Mutations in a minibinder against a Kineosporia acyl-CoA thioesterase

The target was an acyl-CoA thioesterase from Kineosporia.

Target sequence: MRDDGRVPRHRELVPLRWSDSDVYGHVNNVIILRLLEEARVAALREDFLEETPSADGTALLVARQEIEYLAPLISRPEPVAIDLWVTRIGASDFELGYEVLDESQGLIYARAETTLFTFDRKAQAPRRLREKERRMLNDLAGEPIRWRRRREKTVAS

Starting binder sequence: RLINLDPAVVALDVLGPPDVVRVTSEFDPRNARKGELTYYVRIELRSGQEYDVTVLVDIDRGEIISVEVRPVQ

This is the structural model for those sequences.
Amino acid sequence: MRDDGRVPRHRELVPLRWSDSDVYGHVNNVIILRLLEEARVAALREDFLEETPSADGTALLVARQEIEYLAPLISRPEPVAIDLWVTRIGASDFELGYEVLDESQGLIYARAETTLFTFDRKAQAPRRLREKERRMLNDLAGEPIRWRRRREKTVAS
Amino acid sequence: RLINLDPAVVALDVLGPPDVVRVTSEFDPRNARKGELTYYVRIELRSGQEYDVTVLVDIDRGEIISVEVRPVQ
């Protein structure tokens, strides 16, 4: 099949816990949001979120989040894949796109978008993205999310 | 211990609906106060019913101050 419009994406493999699912084996929708956070932290740790206290006190805060749930995720021993990319870069914020998927089955469980902004914890105020941070985000750039549930202005194929 | 500060998670826990198809959350900069954030969460069910949930968060303590749920007409 065509590979049009697909940008190489950063992929995180996120483990599932049996306690993350209900008695029928479905991973709760609230847990999907936690998996996105785990993927985001893993992808951005070295550039924004260091394990030791940051010398500059930088934090990333969520300004906005949107998620659509497309198929039930059934608990399993294997990790779930989360593709993550940058959909927009602003002066002090950026947006990440996500797909939660099973590559072996061609399934997409959820699509999401998160707007994050850089916050200086010492100054207790937002700060602008630095050039190094902007370059890293540009390396992860990709196409906007194609929401299944937003049909108002879809581009004709 | 880190407290979960995801307002969408808080809203879903309080509301508890089984057939959620979409969630959005965002903080309202017009209502921002020092050390506190107000988030508006919209939850959409498969039936088409929607809920607005207002979540007030204490950033310094990592705590939820209040949660208010309203159905959308």
């Amino acid at each position: 099949m065509r590979d049009d419009g697909r940008v190489p994406r950063h992929r995180e493999l996120v483990p599932l816990r049996w306690s993350d699912s209900d008695v029928y084996g479905h991973v709760n929708n609230v847990i999907i949001l936690r998996l996105l956070e785990e993927a985001r932290v893993a992808a951005l740790r070295e550039d924004f979120l260091e394990e030791t206290p940051s010398a500059d006190g930088t934090a990333l805060l969520v300004a906005r989040q949107e998620i659509e749930y497309l198929a039930p995720l059934i608990s399993r021993p294997e990790p779930v894949a989360i593709d993550l990319w940058v959909t927009r870069i602003g002066a002090s914020d950026f947006e990440l796109g996500y797909e939660v998927l099973d590559e072996s089955q061609g399934l997409i469980y959820a699509r999401a978008e998160t707007t994050l902004f850089t916050f200086d914890r010492k100054a207790q105020a937002p700060r602008r993205l630095r050039e190094k941070e902007r370059r890293m985000l540009n390396d992860l750039a990709g196409e906007p999310i194609r929401w299944r549930r937003r049909r108002e202005k879809t581009v004709a194929s | 211990r880190l407290i979960n500060l995801d307002p969408a998670v808080v809203a879903l826990d309080v509301l508890g609906p089984p057939d959620v198809v979409r969630v959005t959350s965002e903080f309202d900069p017009r209502n921002a106060r020092k050390g506190e954030l107000t988030y508006y969460v919209r939850i959409e069910l498969r039936s088409g019913q929607e809920y607005d949930v207002t979540v007030l968060v204490d950033i310094d303590r990592g705590e939820i101050i209040s949660v208010e749920v309203r159905p959308v007409q």

All structures were modelled and all binding effects were predicted by scoring them, with nothing measured.

1. The first round applied N4P+D60N to the starting binder, whose Asn4 had no stable partner and whose Asp60 only grazed target Gln124. The calculation favored the pair, making it the best design so far. Pro4 lay against target Leu60 and Leu61, and Asn60 hydrogen-bonded to Gln124. Either new loop contact could have helped.

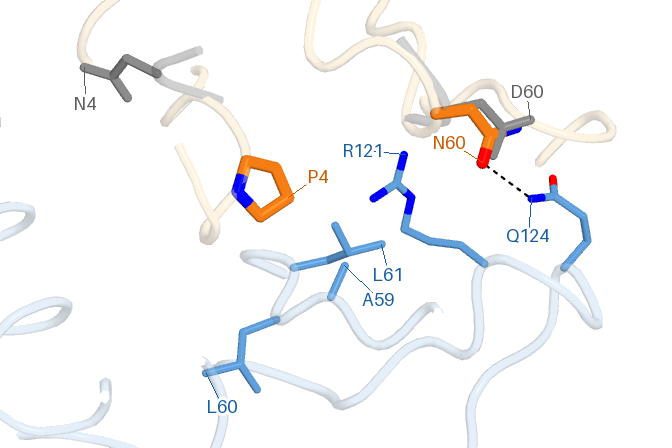
N4P+D60N near target Leu60, Leu61 and Gln124, with old side chains gray, new ones orange and target residues blue. Dashes in these pictures mark polar contacts in a single prediction; the text follows the consensus of the predictions, so the two can differ.

2. P18D replaced a loop proline that made no lasting target contact. The score was essentially unchanged, and the mutation was not kept. The aspartate also found no partner, while binder Ile3 and Pro4 lost some hydrophobic contacts at no evident cost.

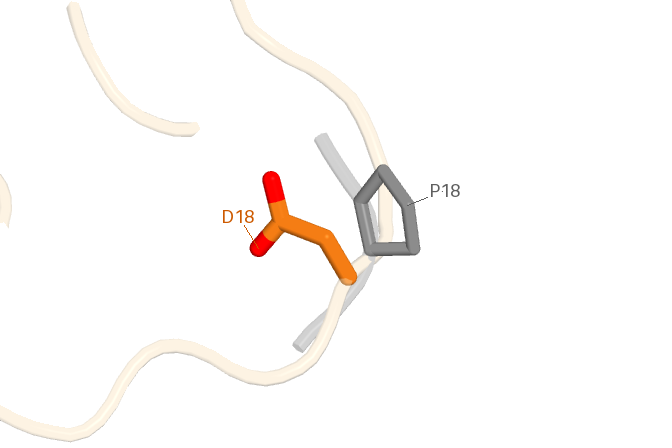
P18D, with no target residue close enough to be drawn.

3. In I3V+S25P+I59N+N60D, binder Ile3 had touched target Arg40, Val41 and Leu60, Ser25 had paired its backbone with Gln65, Ile59 had met Leu61 and Phe119, and Asn60 had bonded to Gln124. The calculation strongly disfavored the set. No reliable binding arrangement emerged. Proline lacks the amide hydrogen used in strand pairing, so S25P was a plausible cause, though not an isolated one.

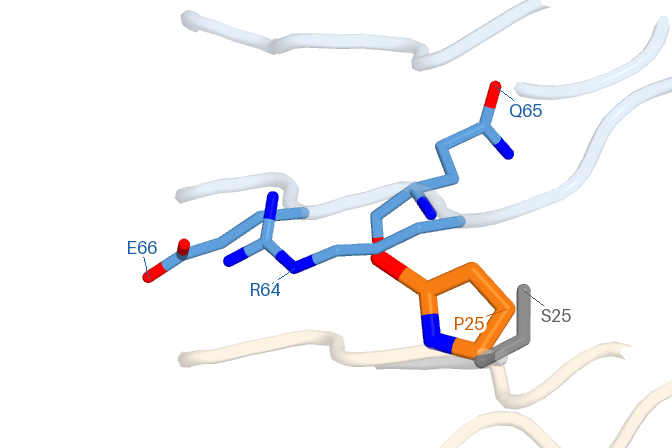
S25P beside target Arg64, Gln65 and Glu66.

4. V20G+S25Q changed the same serine along with binder Val20, which contacted target Asn29 and Tyr69. This variant was far inferior by the score and could not be placed with confidence. Glycine may have loosened the loop, or glutamine may have crowded the paired strands.

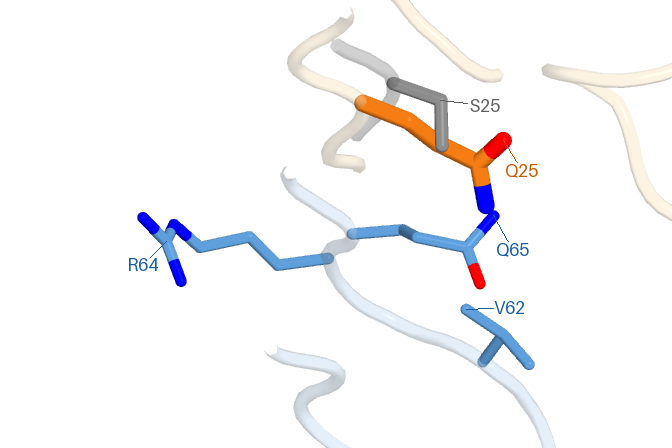
S25Q beside target Val62, Arg64 and Gln65.

5. Next came L2R+I3R+P18D+V21W. Binder Leu2 had touched target Leu49 and Pro53, Ile3 had touched Arg40, Val41 and Leu60, Pro18 had been free, and Val21 had paired its backbone with Tyr69. Superior by the score, this became the best design so far. Trp21 kept the pairing and lay against target Glu68 and Arg149, while binder Arg46 gained a hydrogen bond to the Tyr69 backbone. Neither new arginine had a steady partner and Asp18 only brushed target Asn29, so the broad indole ring was the likeliest contributor.

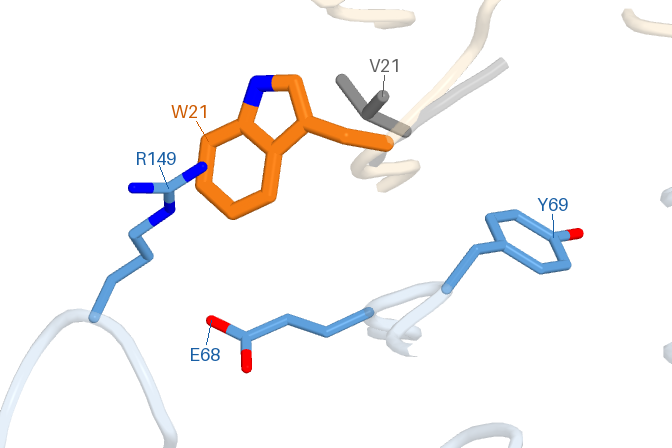
V21W with target Glu68, Tyr69 and Arg149.

6. T24L altered a strand threonine that rested on target Glu66. The calculation favored it, and it was carried forward. Leucine reached target Arg64 as well as Glu66, probably covering the nonpolar stems of these charged side chains better than threonine had.

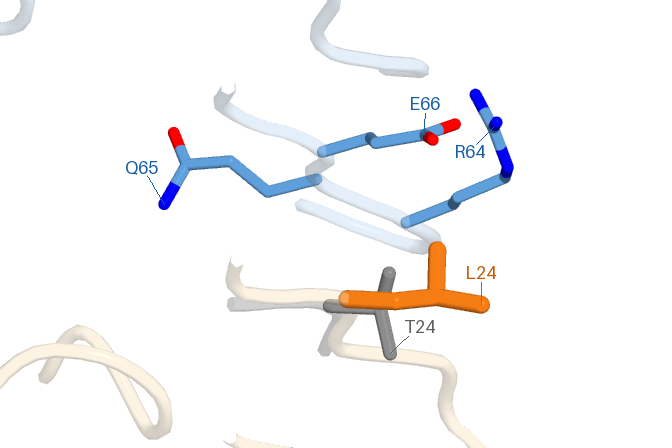
T24L with target Arg64, Gln65 and Glu66.

7. V23A+S25A shortened two binder residues whose backbones paired with target Ile67 and Gln65, respectively; Val23 also leaned on the Ile67 side chain. The result was heavily disfavored. Both pairings survived, but Ala23 lost the side-chain contact, suggesting that backbone bonds alone were insufficient there.

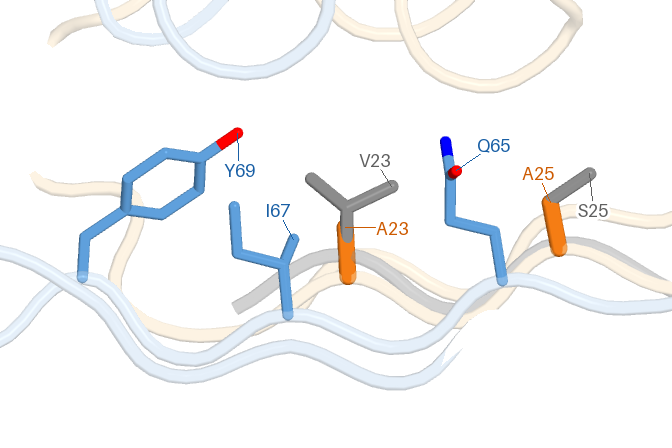
V23A+S25A with target Gln65, Ile67 and Tyr69.

8. D18P+W21V restored two starting residues, replacing an aspartate that skimmed target Asn29 and a tryptophan that covered Glu68. By the score, the variant was far inferior. Val21 still paired with target Tyr69 and touched Arg149, but not Glu68. Binder Arg46 also lost its bond to Tyr69, and binder Phe27 left target Phe117, so the cost may have been spread along the strand.

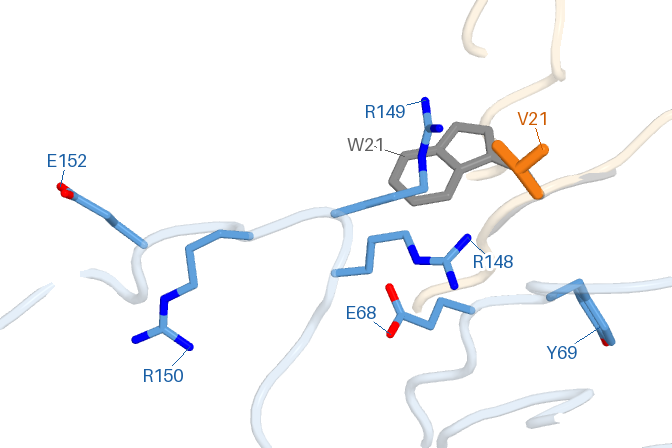
W21V near target Glu68, Tyr69 and Arg149.

9. Before D6L+L12H+R46N+E50Q, binder Asp6 hydrogen-bonded to target Gln65, Leu12 touched Val30, Arg46 bonded to the Tyr69 backbone, and Glu50 had no partner. The calculation disfavored the set by a wide margin. Leu6 met target Glu37, His12 stayed on Val30, Asn46 bonded to Arg149, and Gln50 remained free. The two lost hydrogen bonds or a polar ring against valine could have been responsible.

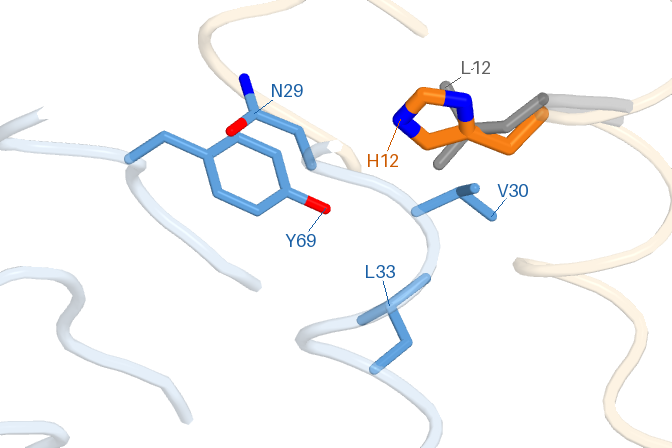
L12H with target Asn29, Val30, Leu33 and Tyr69.

10. P4N+F27I changed binder Pro4, by then barely reaching target Glu37, and Phe27, which paired with Ala63 and rested on Ala63 and Phe117. The calculation was indifferent, and the pair was dropped. Ile27 reproduced those contacts and Asn4 only grazed target Arg34, so an aromatic ring seemed unnecessary at position 27.

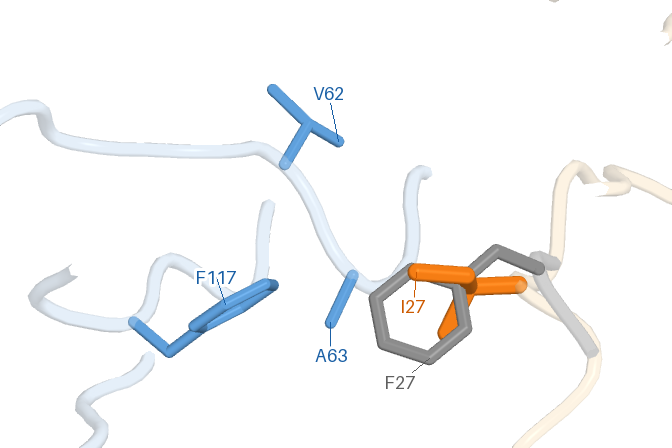
F27I with target Val62, Ala63 and Phe117.

11. W21V alone removed the binder ring lying on target Glu68. It was inferior by the score. Backbone pairing with target Tyr69 persisted, but the Glu68 contact and binder Arg46's hydrogen bond disappeared. This isolated a predicted benefit of tryptophan, probably its wider coverage. The larger loss in round 8 hinted that position 18 also mattered in that setting.

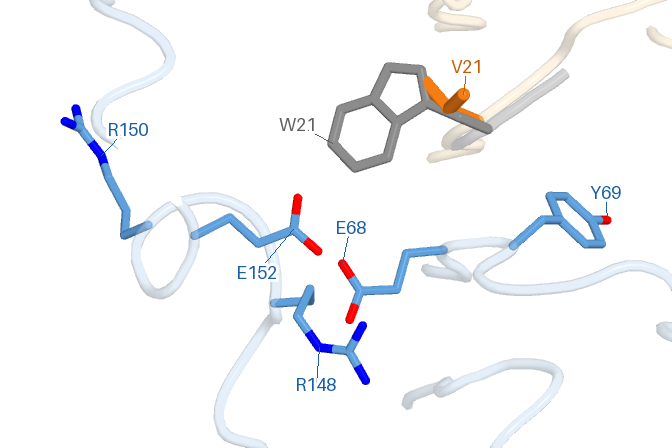
W21V with target Glu68 and Tyr69.

12. S25A+F27G trimmed binder Ser25, paired with target Gln65, and Phe27, paired with Ala63 and touching Phe117. The calculation strongly favored the pair, which became the best design so far. Both backbone pairings held despite the loss of the ring's contacts, and binder Pro7, Ala8 and Leu12 gained contacts with target Val62, Gln65 and Asn29, respectively. Smaller side chains may have let the binder helix settle closer, although neither mutation was tested alone.

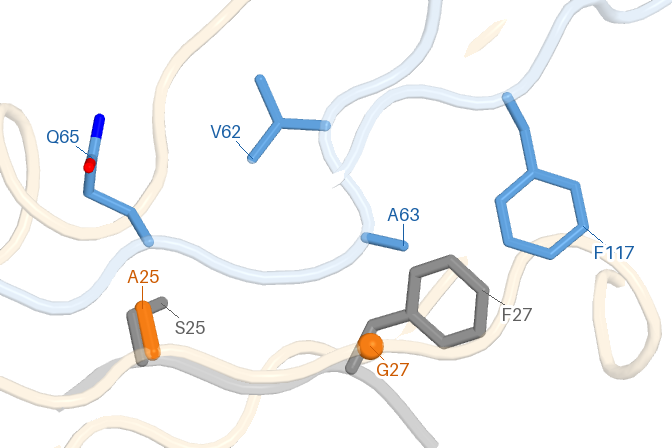
S25A+F27G with target Val62, Ala63, Gln65 and Phe117.

13. D6R+L12W+L24Y+A25S enlarged four binder residues. Asp6 and Ala25 had bonded to target Gln65, Leu12 had touched Asn29 and Val30, and Leu24 had covered Arg64 and Glu66. The set was strongly disfavored. Arg6 formed a salt bridge with target Glu37 in place of the Gln65 bond, and the other three kept their partners. Binder Pro7 and Ala8 lost their contacts, perhaps because added bulk displaced the helix.

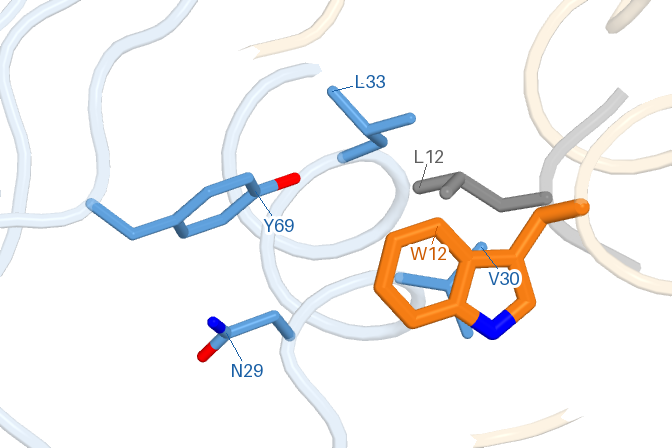
L12W with target Asn29, Val30, Leu33 and Tyr69.

14. In L5W+V23H+P29T+R46I, binder Leu5 had grazed target Val62, Val23 had met Ile67, Pro29 had nestled among Leu61, Ala63, Phe117 and Phe119, and Arg46 had bonded to Tyr69. The score ranked the variant far inferior. Trp5 added nothing, Thr29 retained only Phe117, and Ile46 had no partner. His23 added contact with target Leu33 and a hydrogen bond to Tyr69, which apparently did not offset the losses.

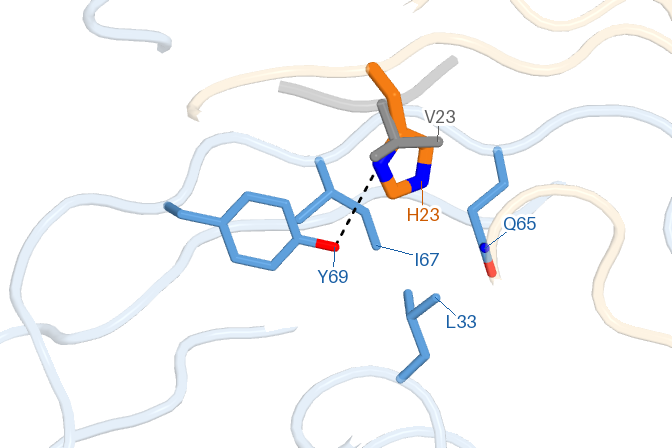
V23H with target Leu33, Gln65, Ile67 and Tyr69.

15. R3Y+V23H replaced binder Arg3, by now salt-bridged to target Glu37 and Glu38, and the valine on Ile67. The calculation disfavored it sharply. Tyr3 lay on target Val41 and Leu60, and His23 made the same contacts as in round 14. Losing the salt bridges or burying a larger, polar ring among hydrophobic residues may have outweighed these additions.

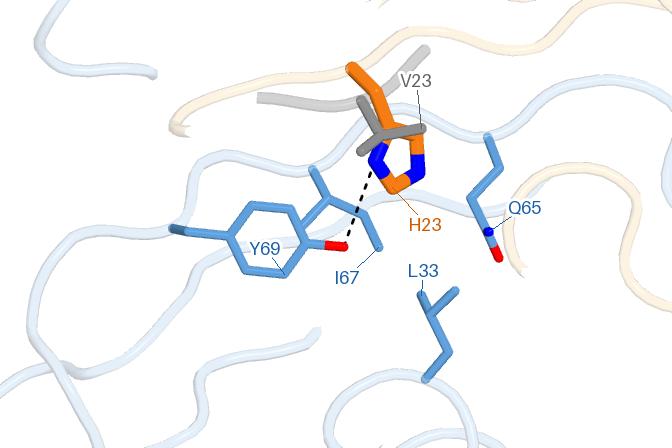
V23H beside target Leu33, Ile67 and Tyr69.

16. R22Y+L24R changed binder Arg22, which salt-bridged to target Glu66 and touched Glu68 and the like-charged Arg149, and Leu24, which covered Arg64 and Glu66. The score stayed about level, so neither was adopted. Tyr22 hydrogen-bonded to Glu66 and kept the other contacts, while Arg24 left Arg64 and approached Arg149. Binder Glu44 gained a salt bridge to Arg149, and gains and losses may have cancelled.

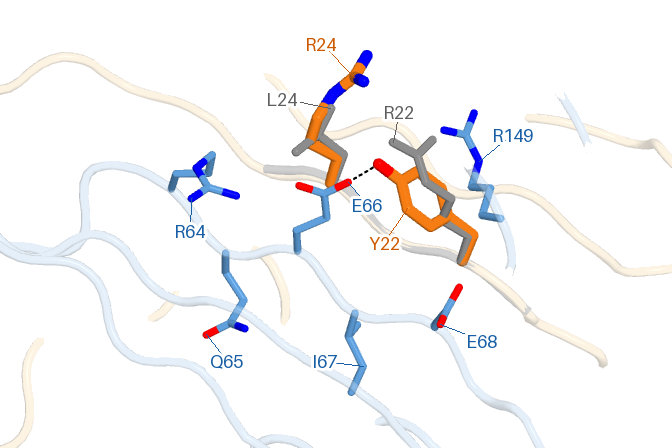
R22Y+L24R with target Arg64, Glu66, Glu68 and Arg149.

17. P7V+W21V replaced the binder proline on target Val62 and the tryptophan on Glu68 and Arg149. The pair was inferior by the score. Val7 had no steady partner, and Val21 kept Tyr69 and Arg149 but lost Glu68. Given round 11, removing the tryptophan may have been enough to explain this.

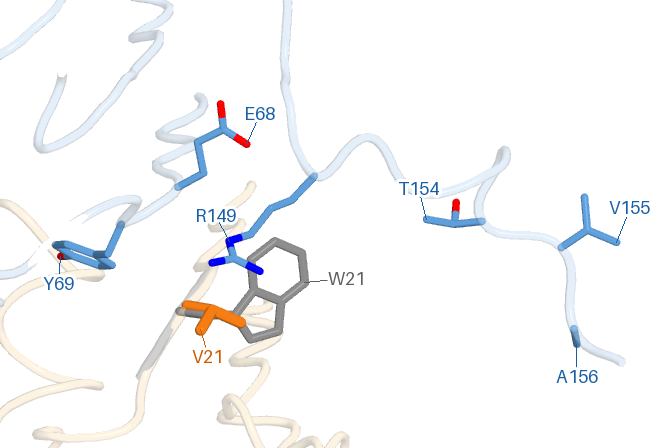
W21V beside target Glu68, Tyr69 and Arg149.

18. L12N+R30W altered binder Leu12, against target Asn29 and Val30, and Arg30, against Phe117 and Pro126. It was strongly disfavored by the calculation. Trp30 kept both partners, but Asn12 retained only Val30, and binder Pro7 and Ala8 lost their contacts. A polar residue may have seated the helix poorly, though the tryptophan's role remained unresolved.

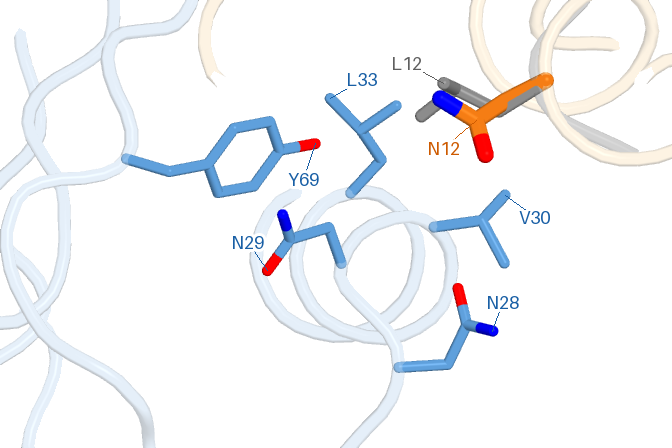
L12N with target Asn29, Val30 and Leu33.

19. Before P4E+A8P+G27T+I59V, binder Pro4 skimmed target Glu37, Arg40 and Leu60, Ala8 touched Gln65, Gly27 paired with Ala63, and Ile59 met Leu61 and Phe119. The variant proved far inferior by the score. Glu4 had no partner, Pro8 shifted to target Leu33, Thr27 added contact with Ala63, and Val59 lost Phe119. Binder Pro7, Pro29 and Arg30 each lost a contact, possibly because proline distorted the helix or threonine prevented a close approach.

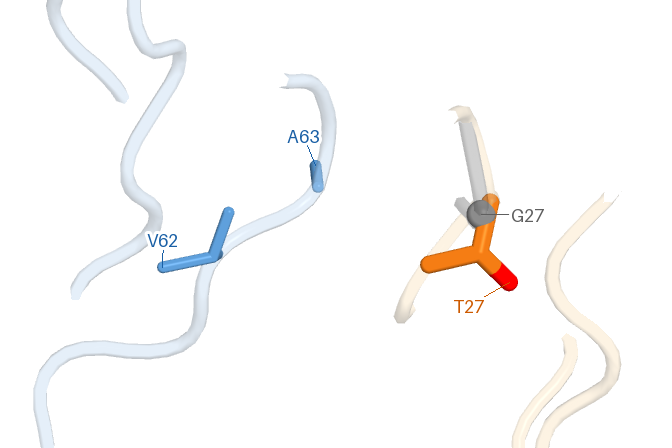
G27T with target Val62 and Ala63.

The best design overall came from round 12 and carried L2R+I3R+N4P+P18D+V21W+T24L+S25A+F27G+D60N. Its interface was predicted with confidence, and it was far superior to the starting binder by the score.

Final binder sequence: RRRPLDPAVVALDVLGPDDVWRVLAEGDPRNARKGELTYYVRIELRSGQEYDVTVLVDINRGEIISVEVRPVQ

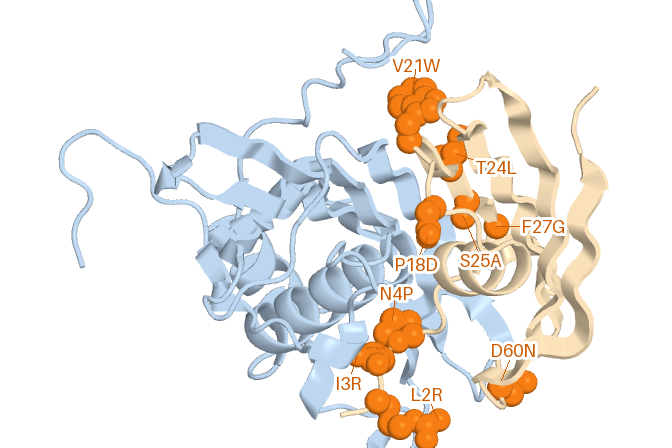
The final complex, with the target pale blue, the binder pale orange and side chains that differ from the start as orange spheres.

The predictions favored a binder strand whose positions 21, 23, 25 and 27 paired with the backbone of target Tyr69, Ile67, Gln65 and Ala63. Single mutations supported tryptophan at binder position 21, over target Glu68 and Arg149, and leucine at 24, over Arg64 and Glu66. Combined mutations pointed to valine at 23 against target Ile67, and to alanine at 25 together with glycine at 27.

Around this strand, the favored design placed binder Leu12 on target Val30, and Pro29 and Ile59 on the hydrophobic patch around target Leu61 and Phe119. Binder Arg3 met target Glu37 and Glu38, while binder Asp6, Arg46 and Asn60 hydrogen-bonded to target Gln65, Tyr69 and Gln124, respectively. The calculation argued against valine at binder position 21 and, less certainly because they came in combinations, against proline or glutamine at 25, alanine or histidine at 23, and polar or bulky replacements at 12.